# Fitting a nanobody to an MPN domain protein

How can a binder cover an oily patch while satisfying the charges around it? This site, on an MPN domain-containing protein from Nitrososphaerota, mixes aromatic and aliphatic side chains with acidic ones. Structures and changes in binding alike are computed by a model, not measured.

Target: MIRIPRKVVDELSNDVSRRYPEEACGLLIGRLDSGIRMVRYHVSTKNSHVGERNRRYLIDPLEYMRIEDEAARNGEMVVGVYHSHPDAPAIPSNFDHLNAVPFLSYVILSVSRGRVVEISAWFLNEVAWKLERDLLEVVE

Starting nanobody: QVQLQESGGGLVQAGGSLRLSCVASGRYFRYMAIVWFRQAPGKERKFVAAIYKGETTAAESVKGRFTISRDNAKNTVHLQMNSLKPEDTAVYYCHSYFVASEDGYWGKGTQVTVSS

Predicted starting complex, target first:
Amino acid sequence: MIRIPRKVVDELSNDVSRRYPEEACGLLIGRLDSGIRMVRYHVSTKNSHVGERNRRYLIDPLEYMRIEDEAARNGEMVVGVYHSHPDAPAIPSNFDHLNAVPFLSYVILSVSRGRVVEISAWFLNEVAWKLERDLLEVVE
Amino acid sequence: QVQLQESGGGLVQAGGSLRLSCVASGRYFRYMAIVWFRQAPGKERKFVAAIYKGETTAAESVKGRFTISRDNAKNTVHLQMNSLKPEDTAVYYCHSYFVASEDGYWGKGTQVTVSS
Repeated sequence: MIRIPRKVVDELSNDVSRRYPEEACGLLIGRLDSGIRMVRYHVSTKNSHVGERNRRYLIDPLEYMRIEDEAARNGEMVVGVYHSHPDAPAIPSNFDHLNAVPFLSYVILSVSRGRVVEISAWFLNEVAWKLERDLLEVVE
Repeated sequence: QVQLQESGGGLVQAGGSLRLSCVASGRYFRYMAIVWFRQAPGKERKFVAAIYKGETTAAESVKGRFTISRDNAKNTVHLQMNSLKPEDTAVYYCHSYFVASEDGYWGKGTQVTVSS
């Protein structure tokens, strides 16, 4: 399960809408508590993918390291990655499946004509090696 | 970019041990996910064990027998395989990727054969 404050959901939605029609991406920062990923804030990141940024994303490893190191200094961690699917469903692509890790939540936002129409969370099933739908809870 | 080299496979008697190594290049190594998979002849590739930062996980079939560890100074991940069974016979592959990227890398594999 991943829990995301309403305020953060609104910030994610604004971020991915502004970057439409490219795939937006970034990190979800918080804590792991009894198997639940508790998101506190997000960090928007540049999509550094060369070429197909409307269908793929890449976060620069140096940027990822700086963000993760800063979170660690505050006793926090990267608990997930978010990215958008411009004009496509909030369902993992083949690329999303192949590059998942068992430790992170994957949050996908579907953006249709610059508006978010669906948000989903996914977590890797280690037996099938496929992302499976996870519970996403928005907290007030 | 990352280049991966697996080593440490071979022929071993049931109940024996092997230590596989996966050496990766690059200063981003400690931020990469490293995942061991295995593939027996005619079968689908199966997850064995993974490490990301200090977090590890292993498939139920190998839990307690296989241990994954990371040596960041040598850019190396180890898979210590103990109490080997004939069912562990497979080609073992190291897969490495940055968790916020589609740029994943595969080694060529190393054969492990466990005889009765």

Numbering is sequential along each chain, not by antibody convention. All mutations are in the nanobody.

## 1. Positions 28, 97 and 100

What happens with lysine in place of Tyr28, serine in place of Tyr97 and proline in place of Ala100? Tyr28 rests on target Pro61, Leu62 and Met65, while Tyr97 and Ala100 hydrogen-bond to the target's backbone at Ala100 and Ile59, respectively.

Predicted binding is far weaker, with no reliable pose. Proline lacks a backbone NH, which may disrupt the Ile59 bond.

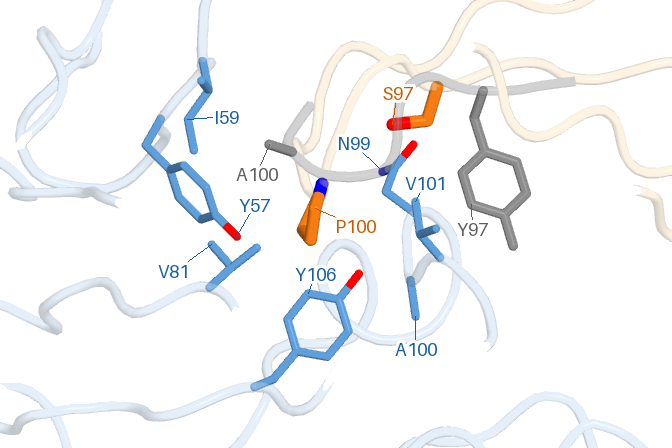
Proline at 100 and serine at 97 near target Ile59 and Asn99, with old side chains gray, new ones orange and target residues blue. Throughout, dashed lines are the polar contacts of just the one model drawn; the description keeps to bonds found in a majority of the models.

## 2. Positions 31, 50 and 98

How about tryptophan in place of Tyr31, tyrosine in place of Ala50 and methionine in place of Phe98? Tyr31 hydrogen-bonds to target Asp69, Ala50 grazes target Phe103, and Phe98 meets target Pro61 and Tyr64.

Predicted binding weakens sharply. The pose is uncertain, though the two enlarged side chains may crowd the interface.

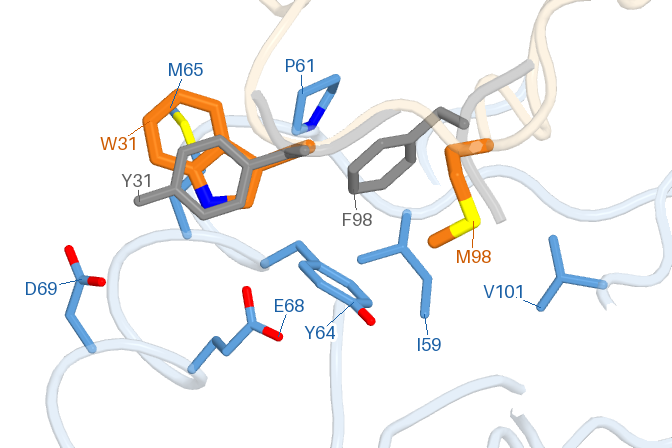
Tryptophan at 31 and methionine at 98, overlaid on the earlier pose, near target Tyr64 and Asp69.

## 3. Position 55

What does isoleucine in place of Glu55 do? This CDR2 glutamate lies against target Phe103.

Predicted binding is about the same. Isoleucine keeps that contact, so the charge seems dispensable.

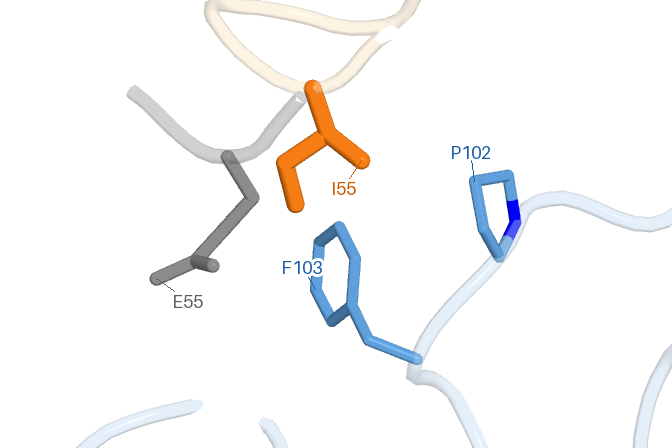
Isoleucine at 55 beside target Pro102 and Phe103.

## 4. Positions 35, 100 and 104

What follows from tyrosine in place of Val35, glutamate in place of Ala100 and aspartate in place of Gly104? The originals touch target Trp129, Ile59 and, faintly, Asn99, respectively.

Binding is predicted to be much weaker. No dependable pose emerges; added bulk or buried charge could be responsible.

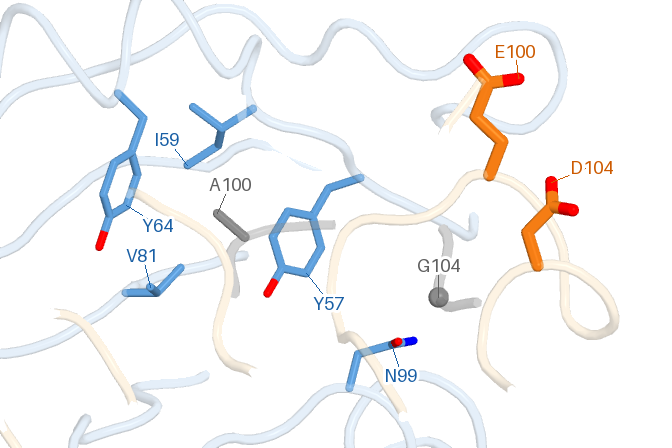
Glutamate at 100 and aspartate at 104, overlaid on the earlier pose, near target Ile59 and Asn99.

## 5. Positions 31, 52 and 97

And threonine in place of Tyr31, aspartate in place of Tyr52 and asparagine in place of Tyr97? These tyrosines hydrogen-bond to target Asp69, Tyr64 and Ala100, respectively.

The variant has far weaker predicted binding and no trustworthy pose. Shortening three contacting residues together may cost too much packing.

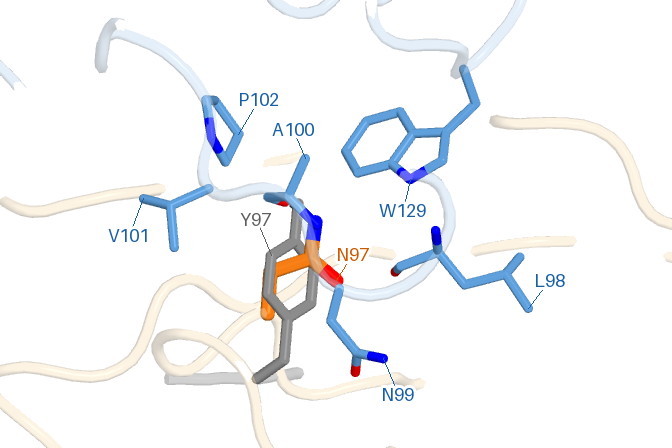
Asparagine at 97 near target Asn99, Ala100 and Val101.

## 6. Positions 53 and 97

What comes of phenylalanine in place of Lys53 and proline in place of Tyr97? Lys53 forms a salt bridge with target Glu68, and Tyr97 covers target Asn99 through Val101.

Predicted binding is again far weaker, and the pose unresolved. Phenylalanine cannot form the salt bridge, and proline may distort CDR3.

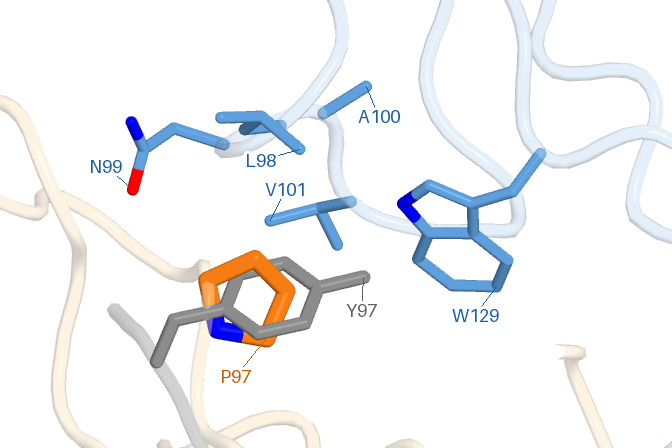
Proline at 97 near target Asn99 and Val101.

## 7. Positions 27, 52 and 97

How do tyrosine in place of Arg27, phenylalanine in place of Tyr52 and aspartate in place of Tyr97 fare? Arg27 brushes target Leu62, while the tyrosines hydrogen-bond to target Tyr64 and Ala100.

Predicted binding is weaker. Without a credible pose, the missing hydroxyl at 52 is only one possible cause.

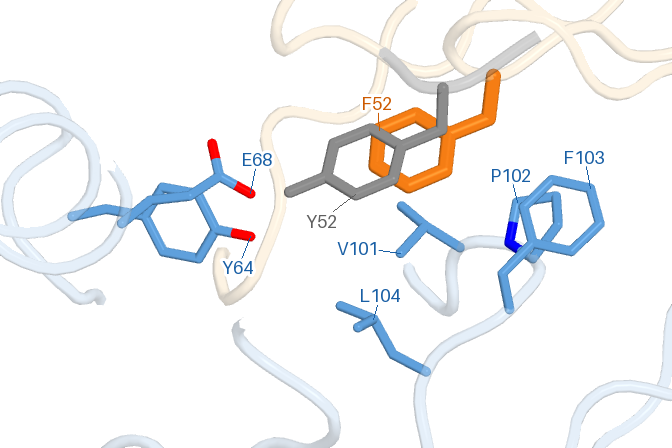
Phenylalanine at 52 near target Tyr64, Glu68 and Phe103.

## 8. Positions 28, 31 and 33

What about glutamate in place of Tyr28, aspartate in place of Tyr31 and tyrosine in place of Ala33? Both CDR1 tyrosines contact target Met65, and Ala33 meets target Val101.

Predicted binding weakens, and the placement is uncertain. Target Glu68 and Asp69 may repel the new acids.

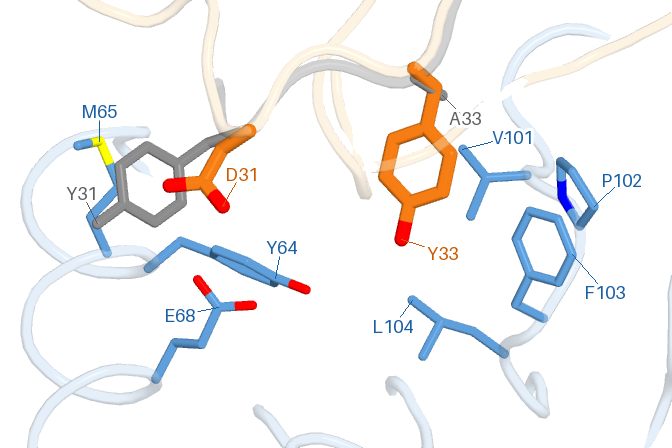
Aspartate at 31 and tyrosine at 33 near target Glu68 and Val101.

## 9. Positions 52, 97 and 101

What results from serine in place of Tyr52, glutamine in place of Tyr97 and glutamate in place of Ser101? The tyrosines lie on target Phe103 and Val101, respectively; Ser101 skims target Leu58.

Much weaker binding is predicted, with no convincing pose. Serine probably cannot bridge target Tyr64 and Phe103 as tyrosine does.

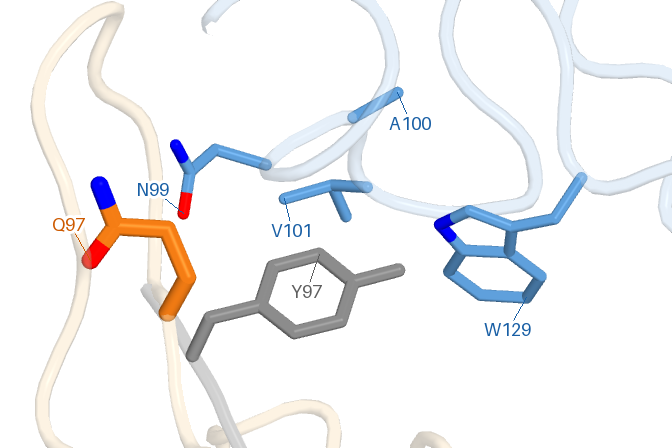
Glutamine at 97 near target Asn99, Val101 and Trp129.

## 10. Position 98

What does methionine in place of Phe98 do alone? The CDR3 ring sits against target Pro61 and Tyr64.

Predicted binding is far stronger, making this variant the running best. Methionine keeps both contacts, and binder Tyr52 gains a hydrogen bond to target Glu68. A flexible chain may fit better here, which suggests that variant 2 suffers from its other mutations.

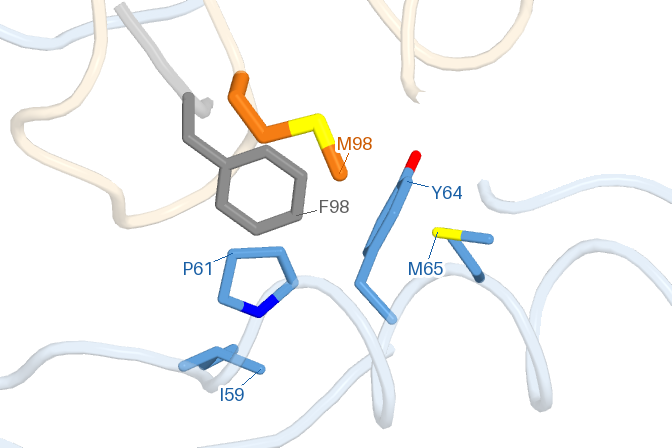
Methionine at 98 beside target Pro61 and Tyr64.

## 11. Position 98

How does leucine in place of Met98 compare? Methionine touches target Pro61 and Tyr64.

Predicted binding becomes far weaker. Leucine keeps Pro61 but loses Tyr64, suggesting that shape and reach matter beyond hydrophobicity.

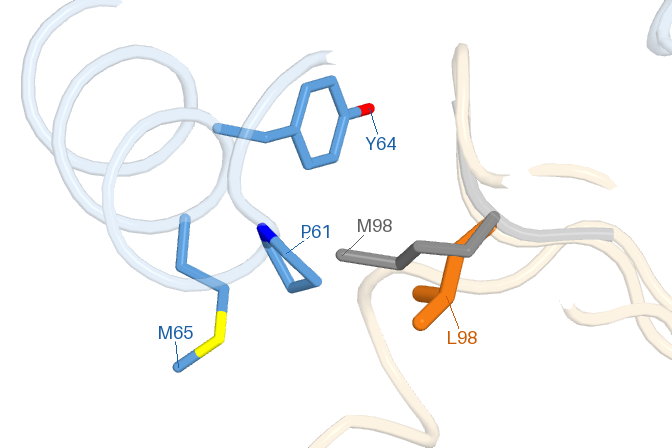
Leucine at 98 near target Pro61 and Tyr64.

## 12. Positions 31 and 55

What changes with histidine in place of Tyr31 and glutamine in place of Glu55? Tyr31 lies along the target helix, hydrogen-bonding to Asp69; Glu55 now touches target Leu32 and Phe103.

Predicted binding is stronger, and both mutations join the running best. Histidine hydrogen-bonds to target Glu68 instead, and glutamine keeps Phe103. The smaller ring may suit the helix, but neither mutation is tested alone.

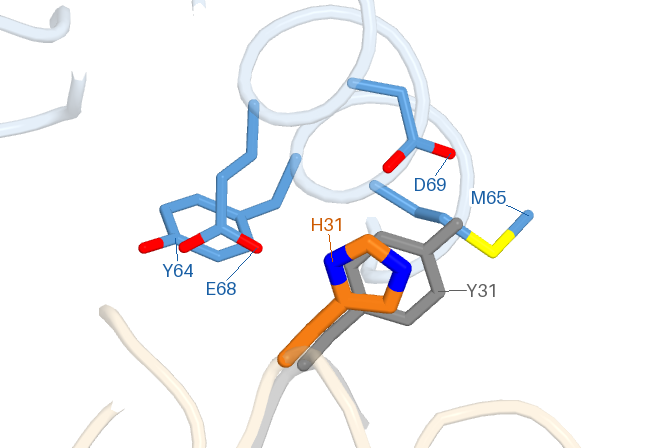
Histidine at 31 near target Met65, Glu68 and Asp69.

## 13. Positions 55, 56 and 97

What about isoleucine in place of Gln55, aspartate in place of Thr56 and glycine in place of Tyr97? Gln55 contacts target Phe103, which Thr56 only grazes; Tyr97 now meets target Pro102 and hydrogen-bonds to target Trp129.

Predicted binding is much weaker. Glycine loses those contacts, and binder Ala100 loses its bond to target Ile59. Since isoleucine at 55 is neutral in variant 3, a loosened CDR3 seems the likelier cause.

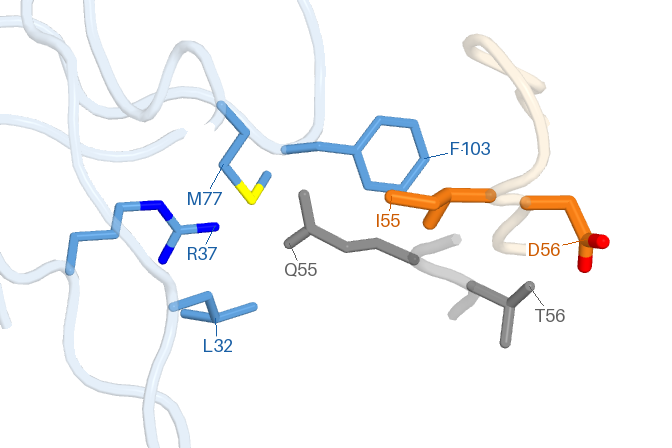
Isoleucine at 55 and aspartate at 56 near target Leu32 and Phe103.

## 14. Positions 97, 99 and 102

How do glutamine in place of Tyr97, proline in place of Val99 and glycine in place of Glu102 fare? Tyr97 contacts target Pro102 and Trp129, Val99 target Tyr64 and Val101, and Glu102 target Phe95.

Stronger binding is predicted, so all three enter the running best. Glutamine hydrogen-bonds to the backbone of target Asn99, proline adds target Leu104 to valine's contacts, and glycine makes little contact. Proline may also stiffen CDR3, though the credit cannot be divided.

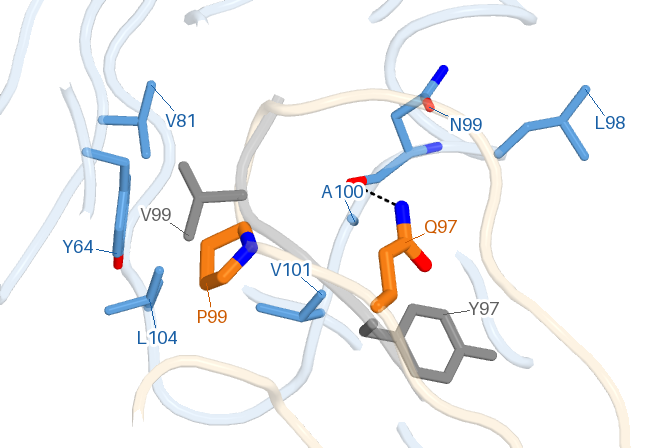
Proline at 99 and glutamine at 97 near target Tyr64, Asn99 and Leu104.

## 15. Position 99

What does aspartate in place of Pro99 do? Proline nestles among target Tyr64, Val101 and Leu104.

Predicted binding weakens greatly. Aspartate touches target Ile59 and Tyr64 but leaves Val101 and Leu104, and binder Ala100 loses its backbone bond. This oily pocket probably disfavors a charge.

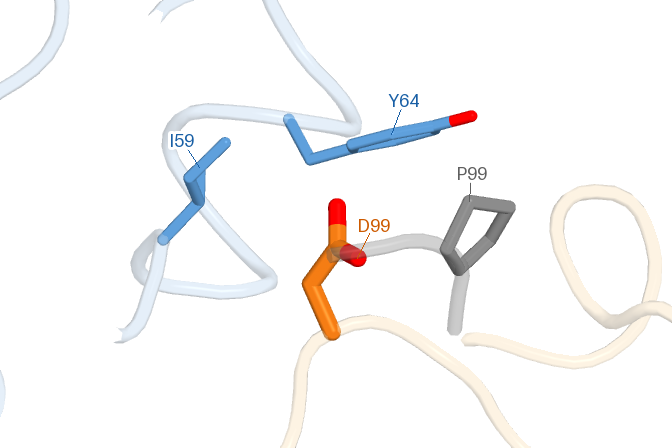
Aspartate at 99 near target Ile59 and Tyr64, with the old binder overlaid on the new pose.

## 16. Positions 55, 98 and 100

What happens with isoleucine in place of Gln55 and phenylalanine in place of both Met98 and Ala100? Gln55 touches target Phe103, Met98 target Pro61 and Tyr64, and Ala100 target Ile59 and Val81.

Predicted binding is far weaker. Phe100 adds contacts, including target Leu27 and Tyr106, but Phe98 loses target Tyr64. Undoing variant 10 plausibly contributes, and the ring at 100 may displace the loop.

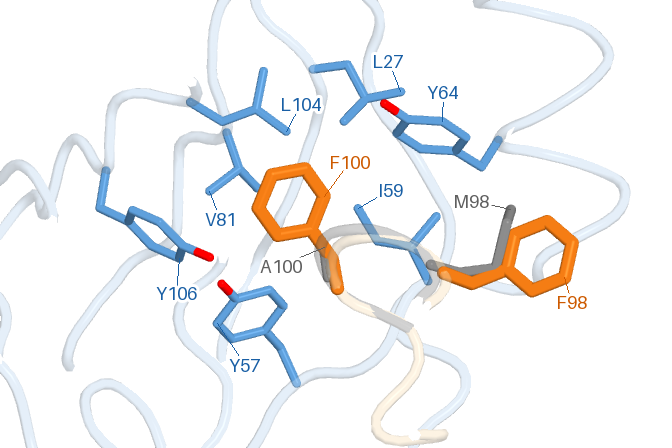
Phenylalanines at 98 and 100 near target Ile59, Tyr64 and Tyr106.

## What this target wants

Variant 14 is the overall best, with a confidently modelled interface and far stronger predicted binding than the start. It carries His31, Gln55, Gln97, Met98, Pro99 and Gly102.

Final nanobody: QVQLQESGGGLVQAGGSLRLSCVASGRYFRHMAIVWFRQAPGKERKFVAAIYKGQTTAAESVKGRFTISRDNAKNTVHLQMNSLKPEDTAVYYCHSQMPASGDGYWGKGTQVTVSS

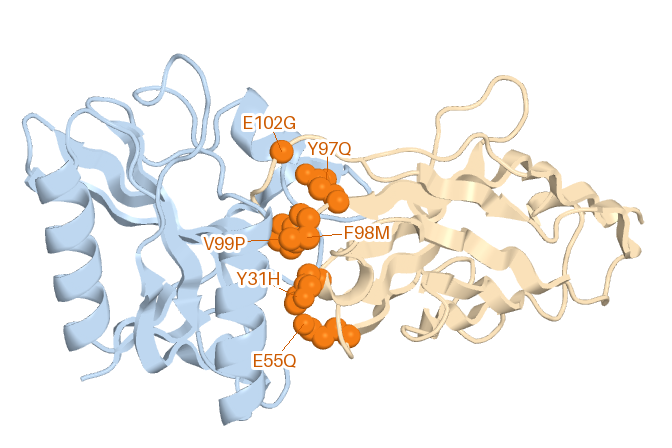
The final complex, with the target pale blue, the binder pale orange and the changed side chains as orange spheres.

In CDR3, the predictions favor flexible methionine at 98 against target Pro61 and Tyr64, and a compact nonpolar residue at 99. They also favor glutamine at 97 and alanine at 100, each hydrogen-bonding to the target's backbone.

Binder His31, Tyr52 and Lys53 supply polar partners for target Glu68, and Arg30 pairs with target Asp69. Binder Tyr28 covers target Met65, while Val35, Phe37 and Phe47 meet target Trp129, though none is varied alone. Position 55 appears tolerant.

The predictions most clearly disfavor leucine or phenylalanine at 98 and aspartate at 99. Acids facing the target's acidic helix and replacements for binder Ala100 also look risky, but that evidence comes only from combined mutations.